Designing a minibinder for a universal stress protein

The surface that the binder covers on this Actinokineospora universal stress protein is formed by the face of a helix and the edge of a neighboring strand. It is largely hydrophobic, with charged side chains around its rim.

Target sequence: MKDGLAVIVVGVDGSQASLNAFAWSAGMARRENARLVLVYVEPLANPAYWTGVGVAGAREAAVAYVDELHLDGTRYLDPIGVPWEVVHISGDPARGIEAAAEQVGADCIVVGRSRHGRVTRNLISDAARPVVVVP

Starting 71-residue binder: SAAYRAARRIARATGRENPRPVVRGGIIRLRLRQSAEDFGDLSVFVPPPEREEDRYLTVYYRRQPGDPPER

Computed backbone of the complex, before any changes:
Amino acid sequence: MKDGLAVIVVGVDGSQASLNAFAWSAGMARRENARLVLVYVEPLANPAYWTGVGVAGAREAAVAYVDELHLDGTRYLDPIGVPWEVVHISGDPARGIEAAAEQVGADCIVVGRSRHGRVTRNLISDAARPVVVVP
Amino acid sequence: SAAYRAARRIARATGRENPRPVVRGGIIRLRLRQSAEDFGDLSVFVPPPEREEDRYLTVYYRRQPGDPPER
């Protein structure tokens, strides 16, 4: 019996890089017979956010994006037989992704390559499991 | 370790490692050449890589005592 991948977490944020990470994760989940957990971390912990800078618009965009993620799972993951779920949380992206990975028992974390790289660096530094960066 | 085993499983499933893995601060960086087959049916949503370096994904994991050498 092989020590395979059973649970894959992918961090998503609507960027092309995160779409590439999603696509890669779906392929890996299918080949490994793993389930895929899509994690979106809404950035609500910024103090500037609490001073009224675009709060209602940011919430609406986050809800719409979560709805889109559910449609993506139905449209693209169901047909290939990959079990999936969406985790929507608020906070720091790296901490949120790591916390979700710990909670679901993820074997790895998959993220898209970011031009500014802070989330990726923080995930790598705290890694209890492999972090896969998809270009 | 579990991280080592998962990283090796990923490497087997996607392609060949870069011949010279980078070790920094206890973190192993593996570069794995990928192809359209890795994305399956979703490959149509992934733009072709423009540069050779964009043909690789990178796996990072923390090396633990007792993990085998990279070779």

The binder's first helix lies against target Trp24, Met28 and Pro130. A long loop follows the target helix from Arg31 back to Gln16, and the binder's third strand pairs with target Val131 and Val133. All structures and binding outcomes here are computed predictions, not experimental observations. Each variant changes binder residues in the template, the best design so far, and is compared with it.

Variant 1 is R5Q+L57F. Helix residue Arg5 forms a salt bridge with target Asp3, and Leu57, in the third strand, packs against target Trp24. The model expects binding to hold about level, and the template stays. Gln5 loses the bridge while Phe57 keeps the tryptophan contact, suggesting that the bridge is dispensable or its loss is offset.

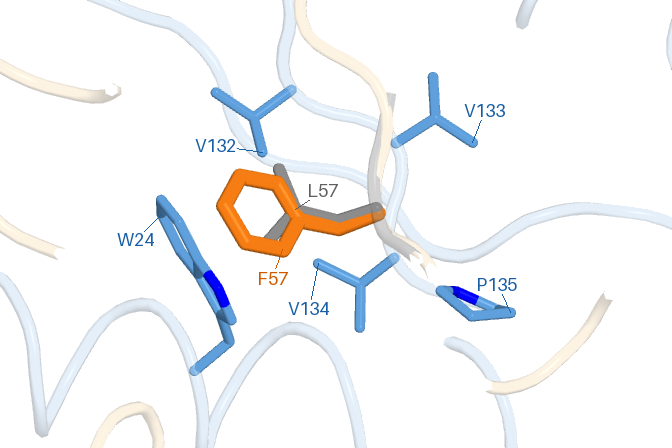
L57F near target Trp24 and Val134, with the old side chain in gray, the new one in orange and target residues in blue. Throughout, dashed lines are the polar contacts of just the one model drawn; some don't hold up in repeat predictions, and the text doesn't count them.

Variant 2, D38E+F39E, alters the long loop. Asp38 makes a backbone hydrogen bond to target Arg31, and Phe39 rests on target Ala23 and Trp24. The prediction is unfavorable. Glu38 gains a salt bridge to that arginine, but Glu39 has no stable contact, and binder Leu42 leaves target Phe22 and Tyr76. A carboxylate is probably a poor substitute for a ring on this nonpolar patch.

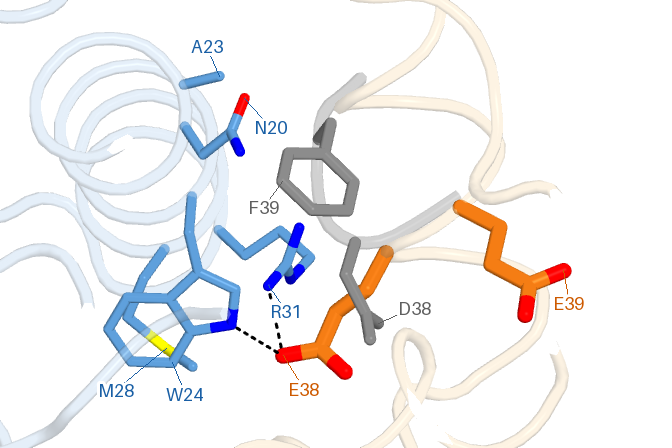
D38E+F39E beside target Ala23, Trp24 and Arg31.

Variant 3 is Q34R+D38Y+D41G, all in the loop. Gln34 grazes target Trp24 and Pro135, Asp38 bonds to target Arg31, and Asp41 brushes target Arg30 and Ile80. These changes are expected to weaken the complex. Arg34 and Tyr38 add packing on target Pro135 and Arg31, respectively, while Gly41 loses touch. Removing two acids and adding a base near target arginines may outweigh the packing.

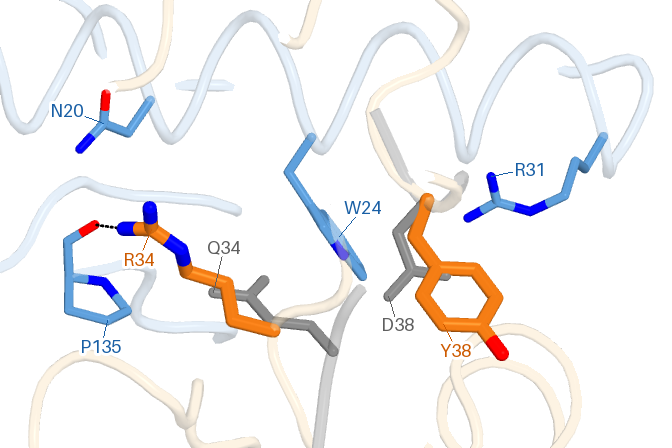
Q34R and D38Y with target Trp24, Arg31 and Pro135.

Variant 4, D38W+F39E+P47N, replaces Asp38 and Phe39 again, along with Pro47, a loop residue lying on target Gln16. In the model, this likely disfavors complex formation. Trp38 takes over the patch on target Ala23 and Trp24, but Glu39 has no partner and Asn47 makes only glancing contact. Covering the patch from a neighboring position apparently fails to compensate.

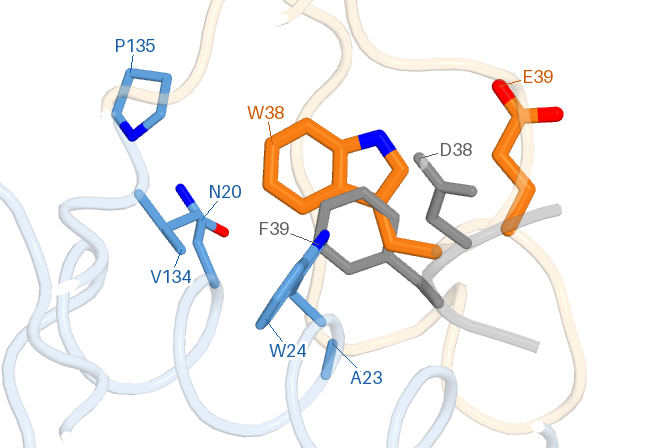
D38W and F39E near target Ala23, Trp24 and Val134, with the old binder superimposed on the new pose.

Variant 5 is R9K+Y56L. Helix residue Arg9 forms a salt bridge with target Glu32, and strand residue Tyr56 skims target Pro135. The pair seems to hurt predicted binding. Lys9 keeps the bridge and adds packing on target Leu5, and Leu56 still skims the proline, so the contacts do not explain the decline.

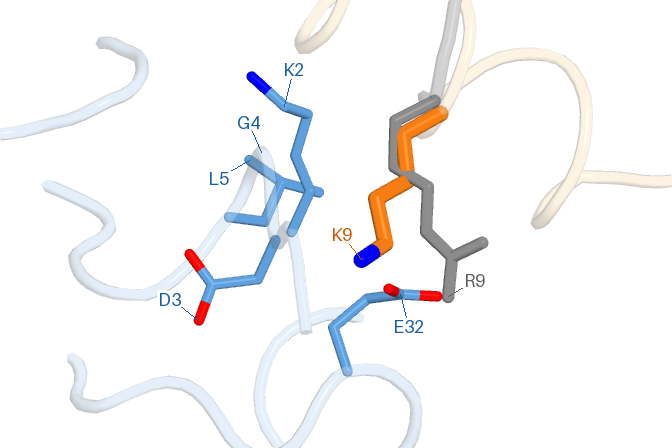
R9K near target Leu5 and Glu32.

Variant 6 is A3P+L57V. Ala3, at the start of the helix, lightly touches target Ala128, Arg129 and Pro130, while Leu57 lies on target Trp24. The model expects binding to rise, and this becomes the template. Val57 meets both Trp24 and Val134 of the target, and Pro3 remains peripheral. Valine suits a strand and proline can suit a helix's first turn, so either may contribute.

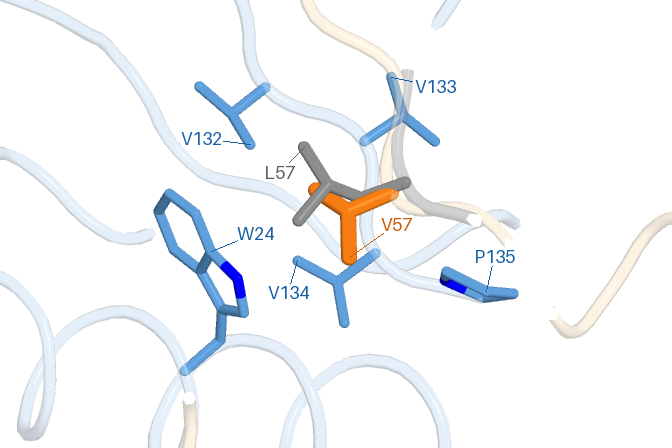
L57V beside target Trp24 and Val134.

Variant 7, Y4R+R16Q, replaces Tyr4 in the helix and Arg16 in the following loop, neither in steady contact with the target. The predicted effect is favorable, and both changes are carried forward. The new residues also stay clear of the target. Binder Phe45 gains packing on target Leu19, but any link to these changes is indirect.

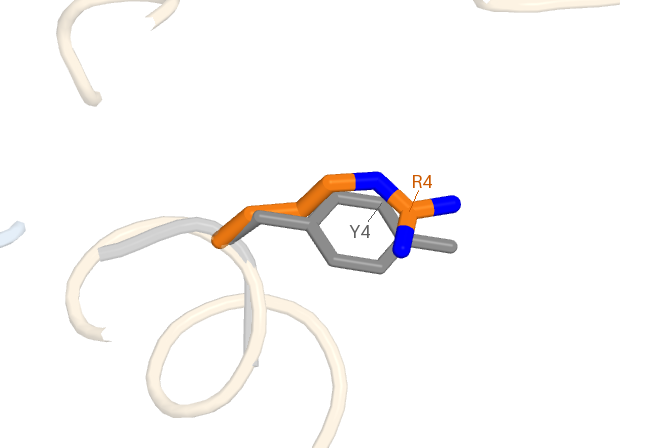
Y4R, with no target residue close enough to draw.

Variant 8 is R4Y+Q34F+F39L. Arg4 has no target partner, Gln34 grazes target Pro135, and Phe39 covers target Ala23 and Trp24. This set is expected to weaken the complex. Phe34 packs on target Trp24 and Pro135, and Leu39 retains the old contacts. Leucine may cover the patch less well, or restoring Tyr4 may undo part of the previous gain.

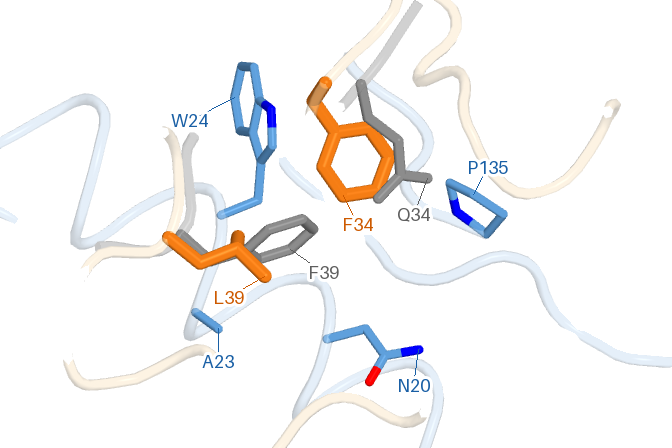
Q34F and F39L near target Ala23, Trp24 and Pro135.

Variant 9, F39L+V46R, changes Phe39 together with Val46, which sits on target Asn20. The combination likely disfavors the modelled complex. Here Leu39 loses its hold on the target, and Arg46 packs on target Ala23 instead of Asn20. The long, charged side chain may disturb how the loop settles.

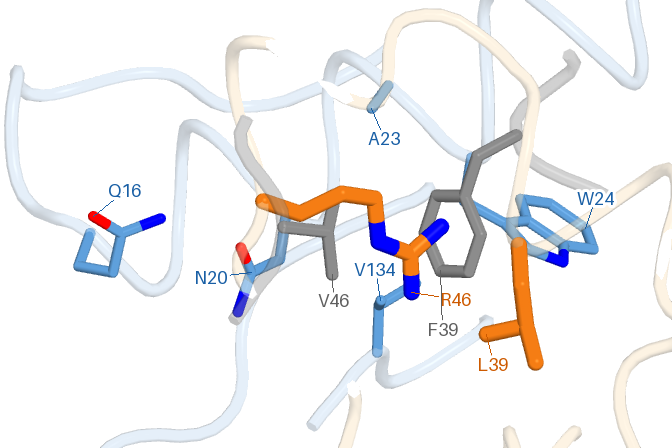
F39L+V46R near target Asn20, Ala23 and Trp24.

Variant 10 is R29I+A36E+V44P. Arg29 lies in the second strand and Ala36 and Val44 in the loop, all without stable target contacts. The changes seem to help predicted binding, and all enter the template. None gains a contact, and binder Phe45 no longer packs on target Leu19. The benefit may be internal, with isoleucine favoring the strand and proline stiffening the loop.

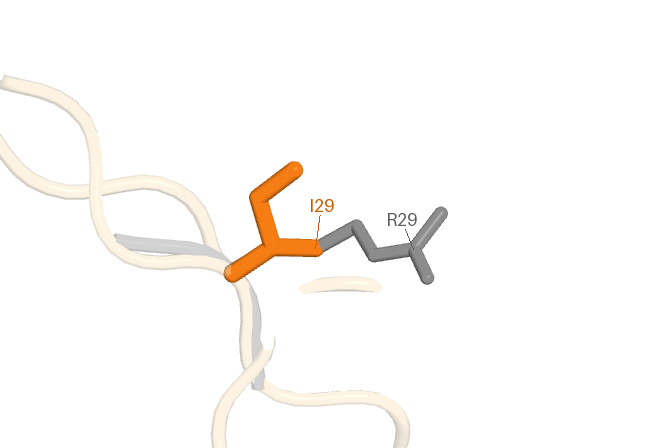
R29I, with no target residue within drawing range.

Variant 11 is E37R+V46A. In the template, loop residue Glu37 makes a backbone hydrogen bond to target Arg31, and Val46 rests on target Asn20. The model expects binding to fall. Arg37 loses the bond, Ala46 only brushes the surface, and binder Phe39 leaves its patch. Charge repulsion and reduced packing could both unseat the loop.

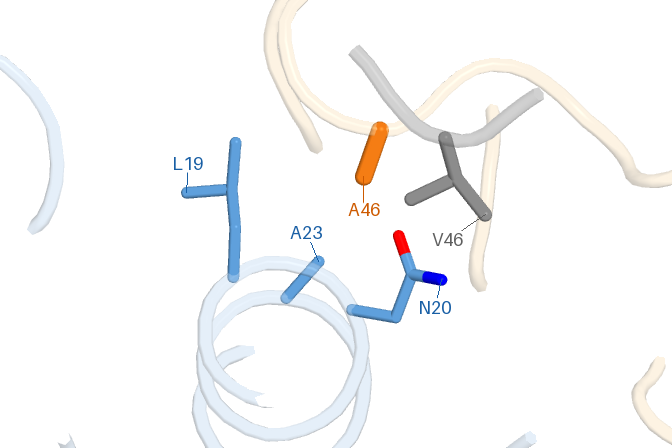
V46A near target Leu19, Asn20 and Ala23.

Variant 12 is E37Q+F39Y+V59A. Glu37 bonds to target Arg31, Phe39 covers target Ala23 and Trp24, and strand residue Val59 packs on target Val132. The predicted result is unfavorable. Gln37 and Ala59 keep only marginal contact, and Tyr39 has none that lasts. Even tyrosine's added hydroxyl may be unwelcome, although the three losses cannot be separated.

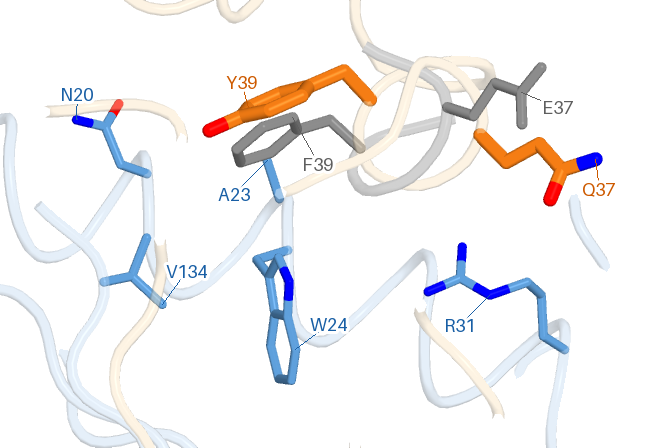
E37Q and F39Y near target Ala23, Trp24 and Arg31.

Variant 13, F39W+F45L+P47S, changes Phe39 and two later loop residues. Phe45 packs on target Tyr76 and bonds through its backbone to target Gln16, on which Pro47 rests. A weaker complex is expected. Leu45 keeps its contacts and Ser47 adds hydrogen bonds to target Asn20, but Trp39 and binder Val46 lose their packing. The new bonds probably cannot repay that loss.

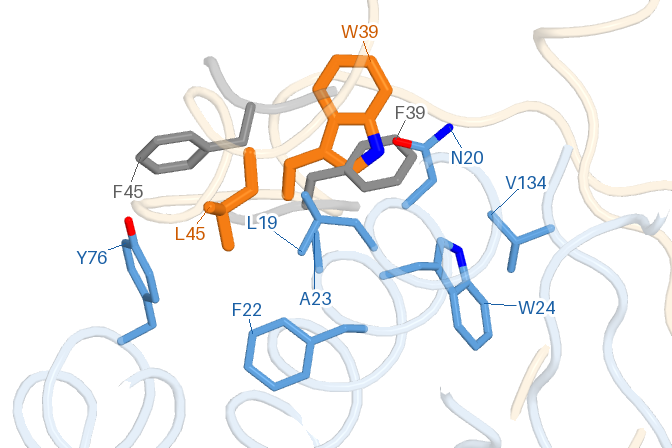
F39W and F45L near target Phe22, Ala23, Trp24 and Tyr76.

Variant 14 is D41E+P47E+E53G, again in the loop. Asp41 grazes target Ile80, Pro47 lies on target Gln16, and Glu53 brushes target Arg113. By prediction, these changes likely disfavor complex formation. Glu41 gains a salt bridge with target Arg30, Glu47 retains the glutamine contact, and Gly53 loses touch. Removing a proline and adding a glycine may make the loop too flexible.

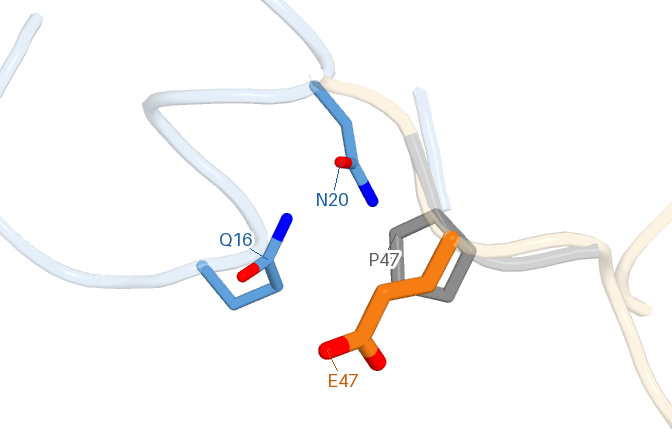
P47E beside target Gln16 and Asn20.

Variant 15 is A7M+P47A. Helix residue Ala7 packs on target Pro130, and Pro47 on target Gln16. The pair seems to hurt predicted binding severely. Met7 makes only faint contact with its target proline, whereas Ala47 keeps its packing and adds a backbone bond to target Asn20. Methionine may be too large for a close helix contact, compounding any loss of loop rigidity.

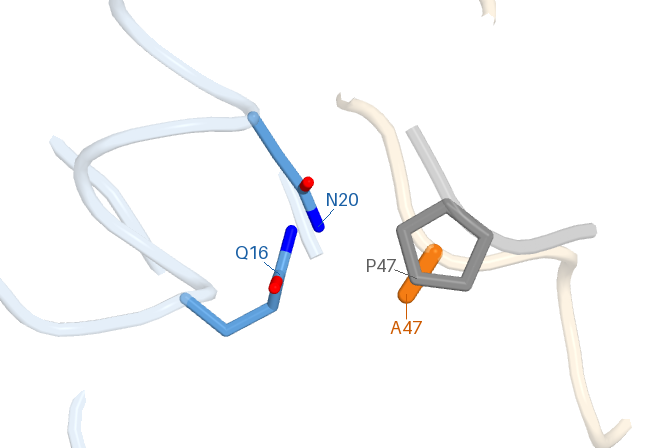
P47A beside target Gln16 and Asn20.

Variant 16 is A13I+V57I. Helix residue Ala13 touches target Met28 and bonds through its backbone to target Arg31, while Val57 meets target Trp24 and Val134. The model expects binding to hold roughly steady, and the template stays. Ile57 keeps both contacts. Ile13 extends its packing to target Arg31 and Glu32, but the backbone bonds from binder positions 13 and 37 disappear, perhaps cancelling the gain.

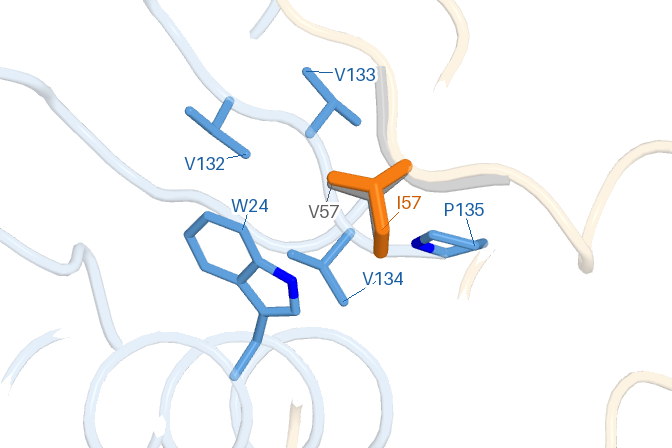
V57I beside target Trp24 and Val134.

The best design is therefore variant 10, carrying A3P+Y4R+R16Q+R29I+A36E+V44P+L57V. It is predicted to bind far better than the starting design, with a confidently modelled interface.

Final sequence: SAPRRAARRIARATGQENPRPVVRGGIIILRLRQSEEDFGDLSPFVPPPEREEDRYVTVYYRRQPGDPPER

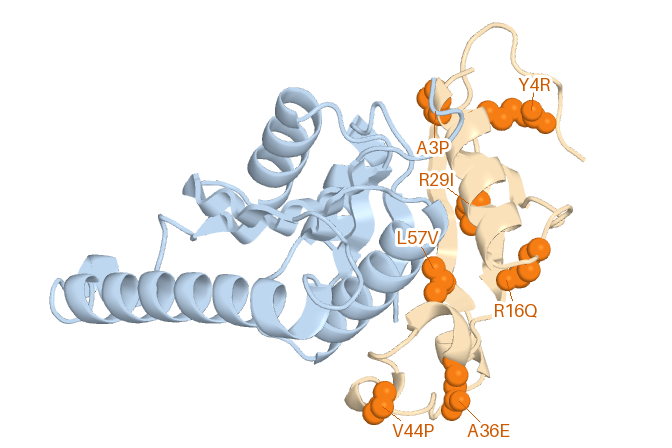
The final complex, with the target in pale blue, the binder in pale orange and side chains that differ from the start as orange spheres.

The predictions favor a binder that covers target Trp24 with nonpolar side chains from three directions: Ile10 in the helix, Phe39 in the loop and Val57, or perhaps isoleucine, in the strand. Binder Thr58 and Tyr60 pair with the target strand, with Val59 packing between them. Small Ala6 and Ala7 sit against target Pro130, while hydrophobic Leu42, Phe45, Val46 and Pro47 line the loop. At the rim, binder Arg9 and Asp54 complement target Glu32 and Arg113, and Glu37 lies beside target Arg31.

Because changes came in groups, individual preferences remain inferences. The predictions argue against replacing Phe39, Val46 or Pro47, enlarging Ala7, adding positive charge near target Arg31, or trading packing for new polar contacts. They favor preserving this interface while refining residues around it, possibly by steadying the binder's own fold.